# Shaping an antibody interface on a nucleotidyltransferase domain

The starting design is an antibody Fv modelled against a nucleotidyltransferase domain-containing protein from Thermoprotei.

Target: MARRVEGYGKAFEELTRELCASGLVEEAYLVGSRARGDWTTSSDFDLVVVIADDADPIDVATRVRLMRRESIPLDAVVLRRSELGDPVYAEMMRYAKRVC

Starting design: VH: EVQLVESGPALVKPTQTLTLTCSFSGFSLSTGFVDISWIRQPPGKALEWLALIISYKSNYYITYSSSLKTRLTISKDTSKSQVVLTMTNMDPVDTATYYCARVIITPSPKGRGFDLWGRGTLVTVSS VL: QPVLTQPPSASGTPGQRVTISCSGSSSVFGRGSISWYQQVPGTAPKLLIYGNSNRPSGVPDRFSGSKSATSASLAISGLQSEDEADYYCAAYLSSFTLLWVFGGGTKLTVL

Backbone model:
């Protein structure tokens, strides 16, 4: 059973390593089905990126998009630290795995 | 040592296309981004922003000054540390010193500025 | 098209404080980031202030920047003869547009 999905996992790990070393973000989390373990071959990598309150989320989102490679199925949300406390994100963060 | 160097012709004739190269070296890789802008200054006049490329490895976005966008093209060679500006249909009013400059690179972006400039190259558009 | 307006000239005597203004519309200053540059004649510009008020390494603390809703200011305290130069403000308009604009410049004369 040859799957391109194994290549996606490595590409995601490379992306998060580069993002965490860049100094652009304070924290990042894998969320969604890949964090819970119930993912399928069609599942996205869902990433929550936490930035300082004085940083620009549009700028960081653009730069994360430029760092994406191999067309991995990535869905990224960029939040200022103060926004992360909003209850709307509580269920999404329940199974979050910190990647930096 | 971090450096930017502009290169290109000192003289072009009206209607010709100008091609300038910005060569850069020694850049910090803490962000992994290389952001380069082109700026010109006619003799005795103000600085004028021309274009910006923001880039990470082989991926980039480019923006141009709205008044000049139909005449400007930036390209980046992913195998070289170079950004190339092309400006079509040159006119004597385009006589200026042309600079390339880096947008500031910090671990946490707290604003923007051109923190490193080349020495500039004077381009004269004759007659 | 956004415009940044600077006075064409300013002057002061050694040891005094001089302020150079940069003004524009609220759309430019609302989310934009202001930077300031010193240009000694015959040389490339040098960054003095970025992100409205931050000094890069090597810029003396007698240079300071501030910003309000429609204007920005560069202040030079303890004015020195070598401060005689042209000064430009620039705005980074937004991360969505990725556009920049320069002011028209201010020629500072010392004494």
């Amino acid at each position: 059973m040859a799957r391109r999905v194994e290549g996606y996992g490595k590409a995601f790990e490379e992306l998060t390593r580069e993002l965490c070393a860049s100094g652009l973000v304070e924290e990042a989390y894998l969320v969604g089905s890949r964090a819970r373990g119930d993912w399928t071959t069609s599942s996205d990598f869902d990433l929550v990126v936490v930035i300082a309150d004085d940083a620009d989320p549009i700028d960081v989102a653009t730069r994360v998009r430029l760092m994406r490679r191999e067309s991995i199925p990535l869905d990224a949300v960029v939040l200022r630290r103060s926004e992360l406390g909003d209850p709307v994100y509580a269920e999404m963060m329940r199974y979050a795995k910190r990647v930096c | 040592e971090v450096q930017l160097v502009e290169s290109g012709p000192a003289l072009v004739k009206p209607t010709q296309t100008l091609t300038l190269t910005c060569s850069f070296s020694g850049f910090s890789l803490s962000t992994g981004f290389v952001d380069i802008s082109w700026i010109r200054q006619p003799p005795g006049k103000a600085l004028e922003w021309l274009a910006l490329i923001i880039s990470y490895k082989s991926n980039y976005y480019i923006t141009y000054s709205s008044s000049l966008k139909t005449r400007l093209t930036i390209s980046k060679d992913t195998s070289k540390s170079q950004v190339v500006l092309t400006m079509t249909n040159m006119d004597p009013v385009d006589t200026a010193t042309y600079y390339c400059a880096r947008v500031i690179i910090t671990p946490s972006p707290k604003g923007r500025g051109f923190d490193l400039w080349g020495r500039g190259t004077l381009v004269t558009v004759s007659s | 098209q956004p415009v940044l307006t600077q006075p064409p000239s300013a002057s002061g005597t050694p040891g005094q404080r001089v302020t150079i203004s940069c003004s524009g519309s609220s759309s430019v200053f609302g989310r934009g980031s202001i930077s300031w540059y010193q240009q000694v004649p015959g040389t490339a510009p040098k960054l003095l202030i970025y992100g409205n008020s931050n000094r890069p390494s090597g810029v003396p603390d007698r240079f300071s920047g501030s910003k309000s809703a429609t204007s920005a200011s560069l202040a030079i305290s303890g004015l020195q003869s070598e401060d005689e130069a042209d000064y430009y403000c620039a705005a980074y308009l937004s991360s969505f547009t990725l556009l920049w604009v320069f002011g028209g410049g201010t020629k500072l004369t010392v004494l």

Antibody residues carry H: for the heavy chain or L: for the light chain, numbered sequentially along each. Target residues have no prefix. All structures and binding changes described here come from computation, and none is confirmed by measurement.

The Fv sits mainly on a helical surface. H:F33, H:I54, H:Y56 and H:Y61 gather around L66, with H:F33 and H:Y56 also covering M67. Salt bridges join H:D35 to R63, H:K57 to E18 and H:R112 to D59, while L:S95 hydrogen-bonds to D56. Each step modifies the working design, the best one so far, and is compared with it.

## The heavy-chain loops around L24 and L66

The first step, H:P109->D in CDR-H3, is computed to be unfavorable. Proline rests against L24, whereas aspartate finds no stable partner and the Fv adopts a different pose. A charge probably suits this nonpolar neighbor poorly, and the loop may also miss proline's rigidity.

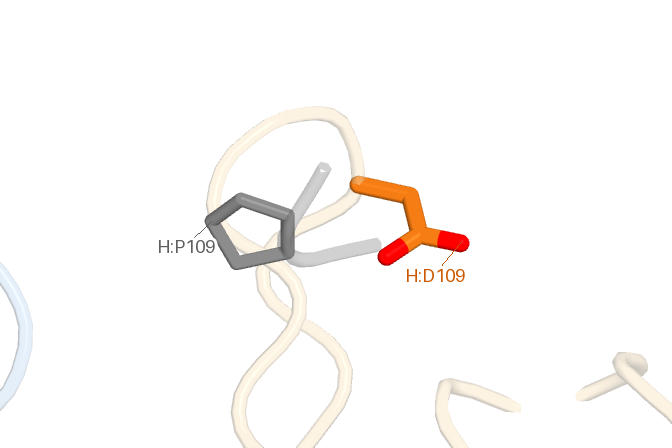
H:P109->D with the old binder overlaid on the new pose, in the close-up colors of gray for old side chains, orange for new and blue for target residues, none of which is near enough to draw here. Dashes in these pictures mark polar contacts in a single prediction; some don't hold up in repeat predictions, and the text doesn't count them.

Combining H:F33->I, H:I54->L, H:S108->G and L:S95->G reduces predicted binding. In CDR-H1, phenylalanine spans L24, R63, L66 and M67, but isoleucine holds none of them. H:L54 leaves L66 and only grazes T62, and neither glycine keeps a contact. The pose shifts, and H:Y61 loses its hydrogen bond to R65. No single substitution can be blamed.

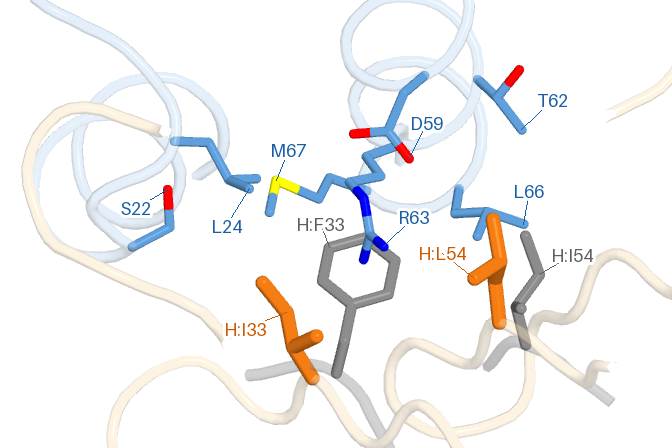
H:F33->I and H:I54->L near L24, T62, R63, L66 and M67.

H:F33->Q is predicted to be severely damaging. The variant cannot be placed reliably on the target. A flexible, polar amide is probably a poor replacement for a broad ring lying across L24, L66 and M67.

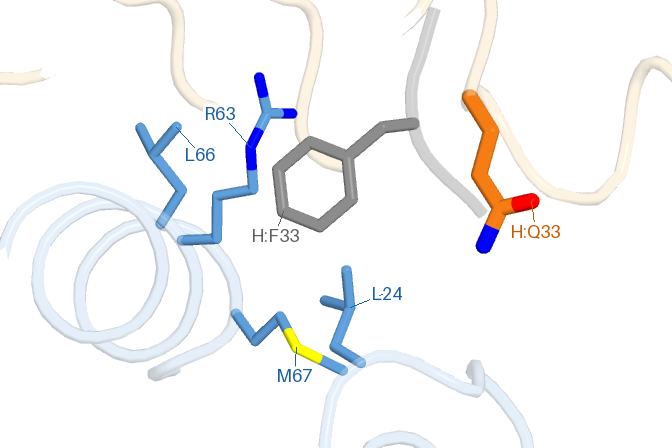
H:F33->Q overlaid on the earlier pose, with L24, R63, L66 and M67.

With H:S30->V, H:D35->Y, H:Y61->G and L:S95->R together, predicted binding is greatly reduced. No dependable pose emerges. H:S30 is marginal, but the set also removes the acid paired with R63, the ring over T62 and L66, and the serine bonded to D56. Their separate costs are unknown.

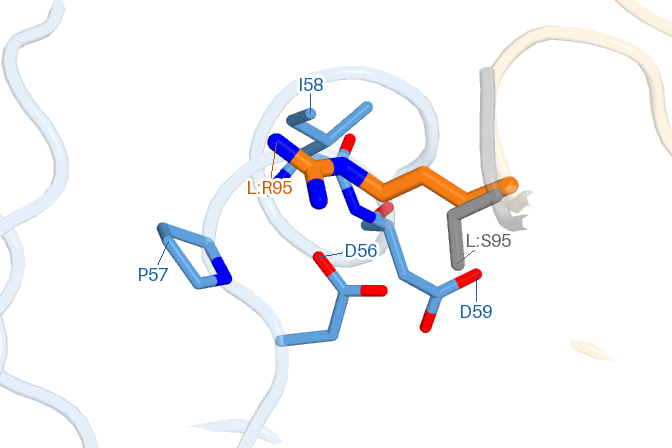
L:S95->R overlaid on the earlier pose, beside D56, I58 and D59.

## CDR-H2, CDR-L3 and the acidic patch

H:Y60->S in CDR-H2 improves predicted binding. Both residues merely brush L66, so local contacts do not explain the result. Elsewhere, L:Y92 gains a hydrogen bond and packing with D59, and L:S94 takes over the D56 bond from L:S95. The L:S95 contact with I58 and the H:Y61 bond to R65 disappear. Removing a bulky ring may let the Fv settle differently. H:S60 enters the working design.

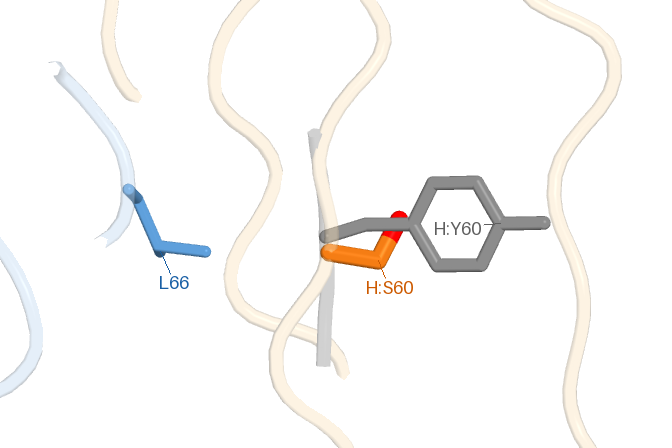
H:Y60->S next to L66.

L:Y92->F in CDR-L3 is computed to be unfavorable. Without the hydroxyl, both the hydrogen bond and the packing with D59 vanish. The pose moves, with L:S95 replacing L:S94 at D56 and I58, and H:I54 leaving R63. This position appears to need a hydrogen-bond donor for the carboxylate.

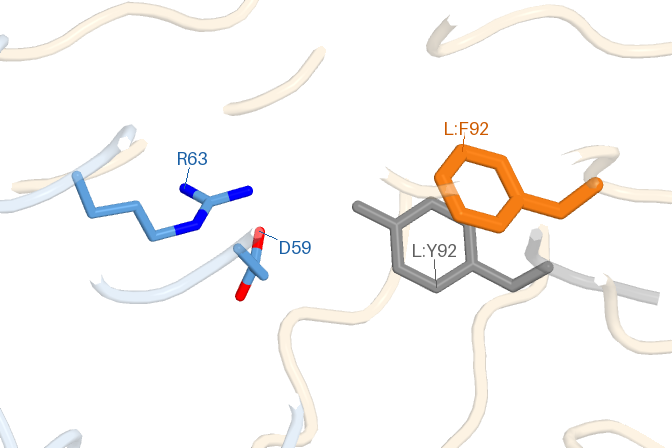
L:Y92->F near D59 and R63.

The set H:S108->G, H:K110->R, L:R31->M and L:F96->S is predicted to be advantageous. None of the old residues has a lasting target contact. Now H:R110 in CDR-H3 lies against D54 and forms a salt bridge with it, H:G108 grazes G23, L:M31 grazes D56, and L:S96 stays unengaged. The new ion pair is a plausible contributor, but no variant isolates it. All four are carried forward.

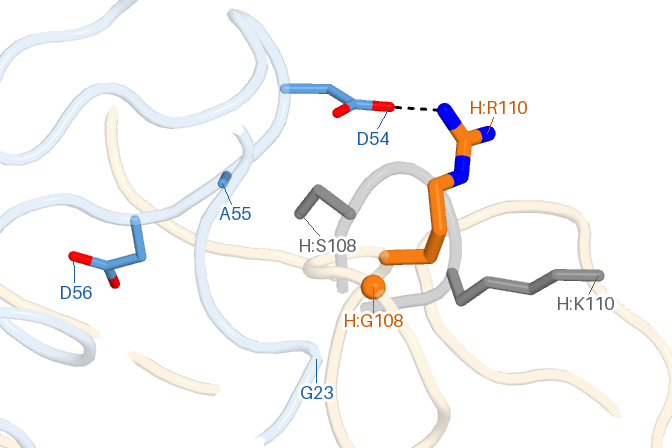
H:K110->R and H:S108->G with G23, D54, A55 and D56.

After L:Y92->R, predicted binding is essentially unchanged. Arginine keeps the packing with D59 and forms salt bridges to D56 and D59, while L:M31 reaches P57 and R80. However, L:S94 lets go of D56 and I58, and H:N59 no longer lies against L66. Gains and losses may cancel, and tyrosine stays.

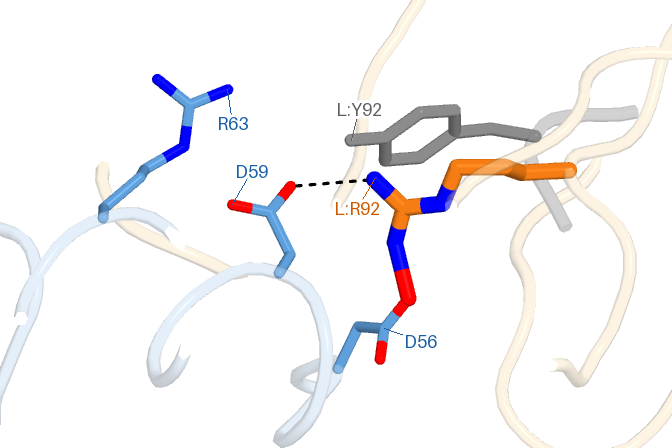
L:Y92->R with D56, D59 and R63.

Making H:D35->E, H:P109->G, H:R110->K and L:L98->Q at once is computed to be unfavorable. The salt bridges to R63 and D54 survive, and position 109 remains marginal. In CDR-L3, leucine's packing against I58, D59 and T62 gives way to glutamine hydrogen bonds with D59 and T62, and L:Y92 loses its packing with D59. Lost nonpolar contact could be the cost, though this step cannot separate the causes.

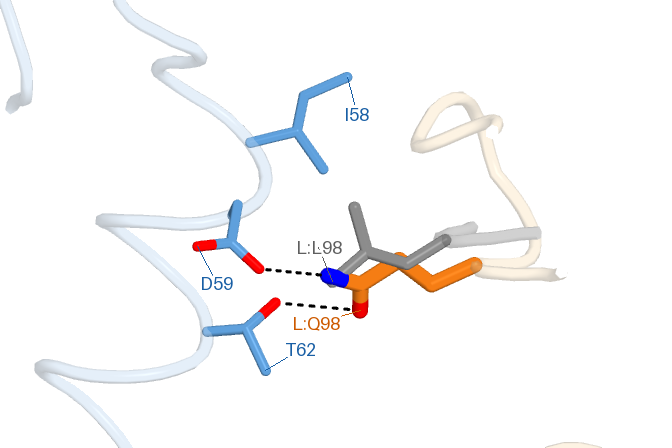
L:L98->Q beside I58, D59 and T62.

## CDR-H1 and the R63–M67 surface

H:F33->Q, now on the updated working design, sharply reduces predicted binding. Phenylalanine covers R63, L66 and M67, whereas glutamine reaches only R63. As this substitution fares badly in both backgrounds, covering the leucine and methionine seems important.

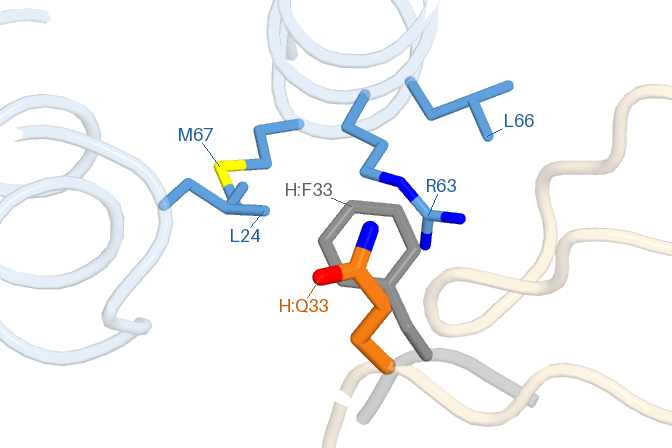
H:F33->Q with L24, R63, L66 and M67.

H:F33->E is predicted to be highly damaging. Glutamate could in principle pair with R63, yet no reliable complex results. That arginine already has H:D35 as a partner, and burying a charge against L66 and M67 is probably costly.

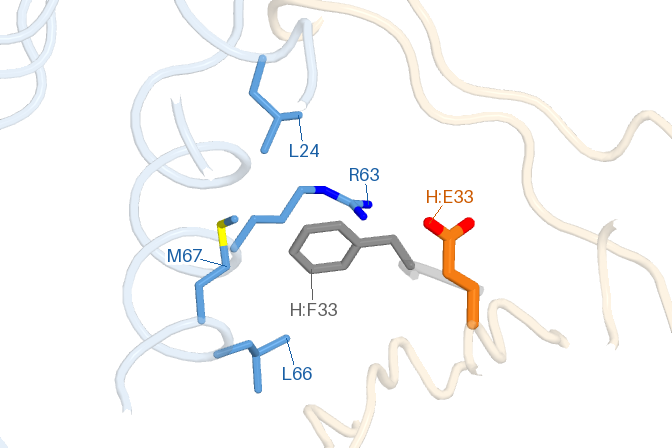
H:F33->E overlaid on the earlier pose, with L24, R63, L66 and M67.

## Heavy-chain contacts at G23 and T62

H:P107->H in CDR-H3 is predicted to be tolerated. Either residue only skims G23, consistent with a peripheral position. H:P109 gains contact with L24, but without a clear benefit, so the working design keeps H:P107.

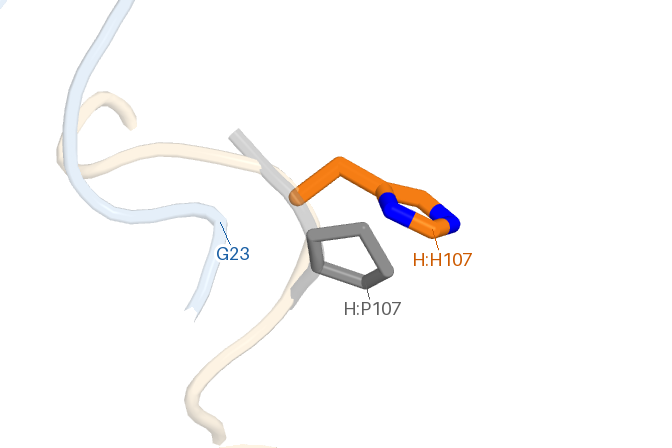
H:P107->H near G23.

H:Y61->F leaves predicted binding about the same. Both rings rest on T62 and L66, and the hydroxyl has already lost its bond to R65, so the ring likely does the work. H:P109 picks up A52, while H:N59 and H:R110 lose their packing with L66 and D54, respectively. Tyrosine is retained.

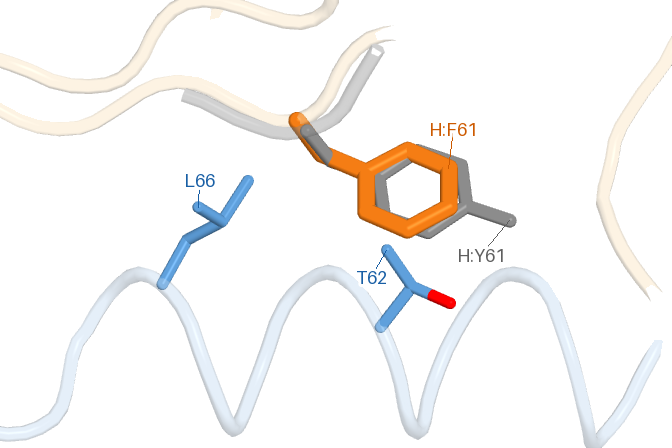
H:Y61->F against T62 and L66.

## The helical face from I58 to M67

On its own, L:L98->Q is computed to be strongly unfavorable. Leucine fits against I58, D59 and T62, and with glutamine the Fv has no well-defined placement. This supports a need for nonpolar packing here. The contacts do not explain why the earlier combination containing it suffers less.

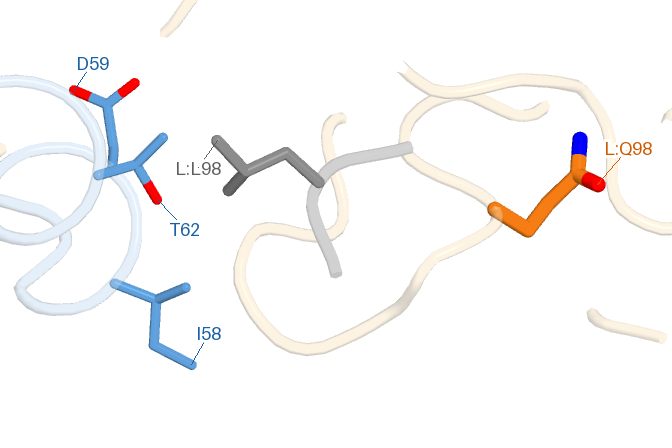
L:L98->Q overlaid on the earlier pose, with I58, D59 and T62.

Predicted binding is much reduced by H:F33->H, H:S60->G, H:Y61->F and L:L98->F together. Histidine keeps R63 but loses L66 and M67, H:F61 keeps only T62, and L:F98 loses D59, while position 60 still just brushes L66. As the pose shifts, H:I54 leaves L66 and L:S94 leaves I58. Histidine's contacts resemble those of glutamine at position 33, which makes it a suspect, though an unproven one.

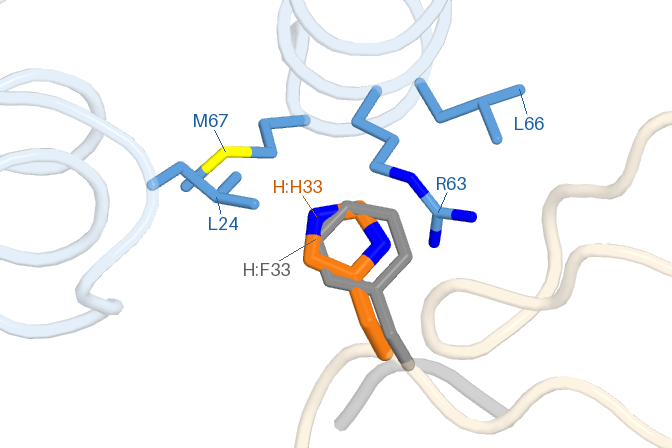
H:F33->H with L24, R63, L66 and M67.

H:Y56->Q in CDR-H2 is predicted to be very damaging. Tyrosine hydrogen-bonds to E18 while its ring covers L66 and M67, and the glutamine variant yields no trustworthy pose. An amide can donate a hydrogen bond, but it probably lacks the necessary reach and flat nonpolar surface.

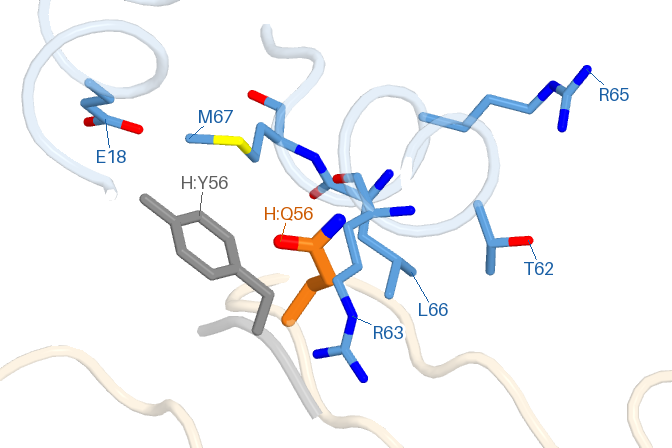
H:Y56->Q overlaid on the earlier pose, with E18, L66 and M67.

The combination of H:Y56->F, H:N59->A, H:Y61->F and H:R112->N is computed to be highly unfavorable. Its placement is uncertain. It removes the groups that bond to E18 and the L66 backbone, along with the arginine paired with D59. Since H:Y61->F alone is predicted to be tolerated, the other substitutions are likelier causes, singly or together.

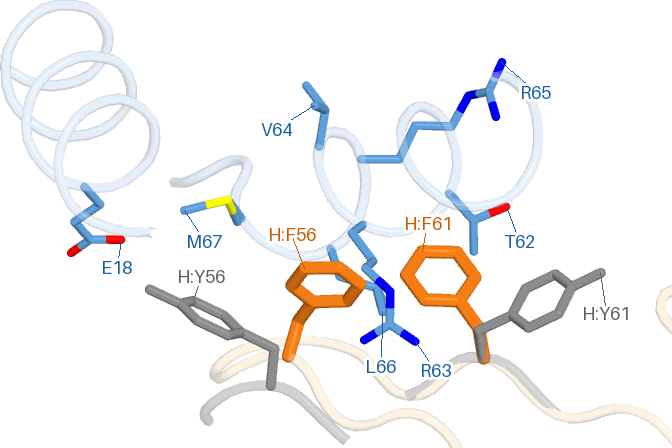
H:Y56->F and H:Y61->F overlaid on the earlier pose, with E18, T62, R65, L66 and M67.

## The resulting complex

The best design overall carries H:Y60->S, H:S108->G, H:K110->R, L:R31->M and L:F96->S. Its predicted binding is greatly improved over the start, and its interface is modelled with confidence.

Final design: VH: EVQLVESGPALVKPTQTLTLTCSFSGFSLSTGFVDISWIRQPPGKALEWLALIISYKSNSYITYSSSLKTRLTISKDTSKSQVVLTMTNMDPVDTATYYCARVIITPGPRGRGFDLWGRGTLVTVSS VL: QPVLTQPPSASGTPGQRVTISCSGSSSVFGMGSISWYQQVPGTAPKLLIYGNSNRPSGVPDRFSGSKSATSASLAISGLQSEDEADYYCAAYLSSSTLLWVFGGGTKLTVL

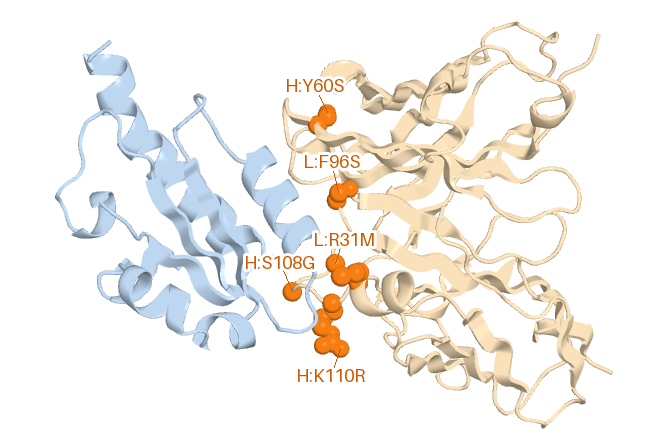
The whole final complex, with the target in pale blue, the binder in pale orange and side chains that differ from the start as orange spheres.

## What this target wants from a binder

The predictions favor broad nonpolar coverage of the helical face. H:F33 and H:Y56 supply aromatic rings over L66 and M67, supported by H:I54 and by either tyrosine or phenylalanine at H:61. Leucine at L:98 covers I58 and T62. These surfaces are poor places for glutamine, as the single substitutions at H:33, H:56 and L:98 indicate, and glutamate at H:33 is also strongly disfavored.

Around this core, the favored design matches the target's charges. H:D35 meets R63, H:K57 meets E18, and H:R110 and H:R112 meet D54 and D59, although no step tests these salt bridges individually. At L:92 the predictions favor a donor for D59, with tyrosine and arginine about equal and phenylalanine behind. Serine is preferred to tyrosine at H:60, apparently for indirect reasons.

The predictions argue against aspartate at H:109 near L24, and against giving up nonpolar packing for extra polar contacts. Even an added salt bridge may bring no predicted gain when neighboring contacts are lost.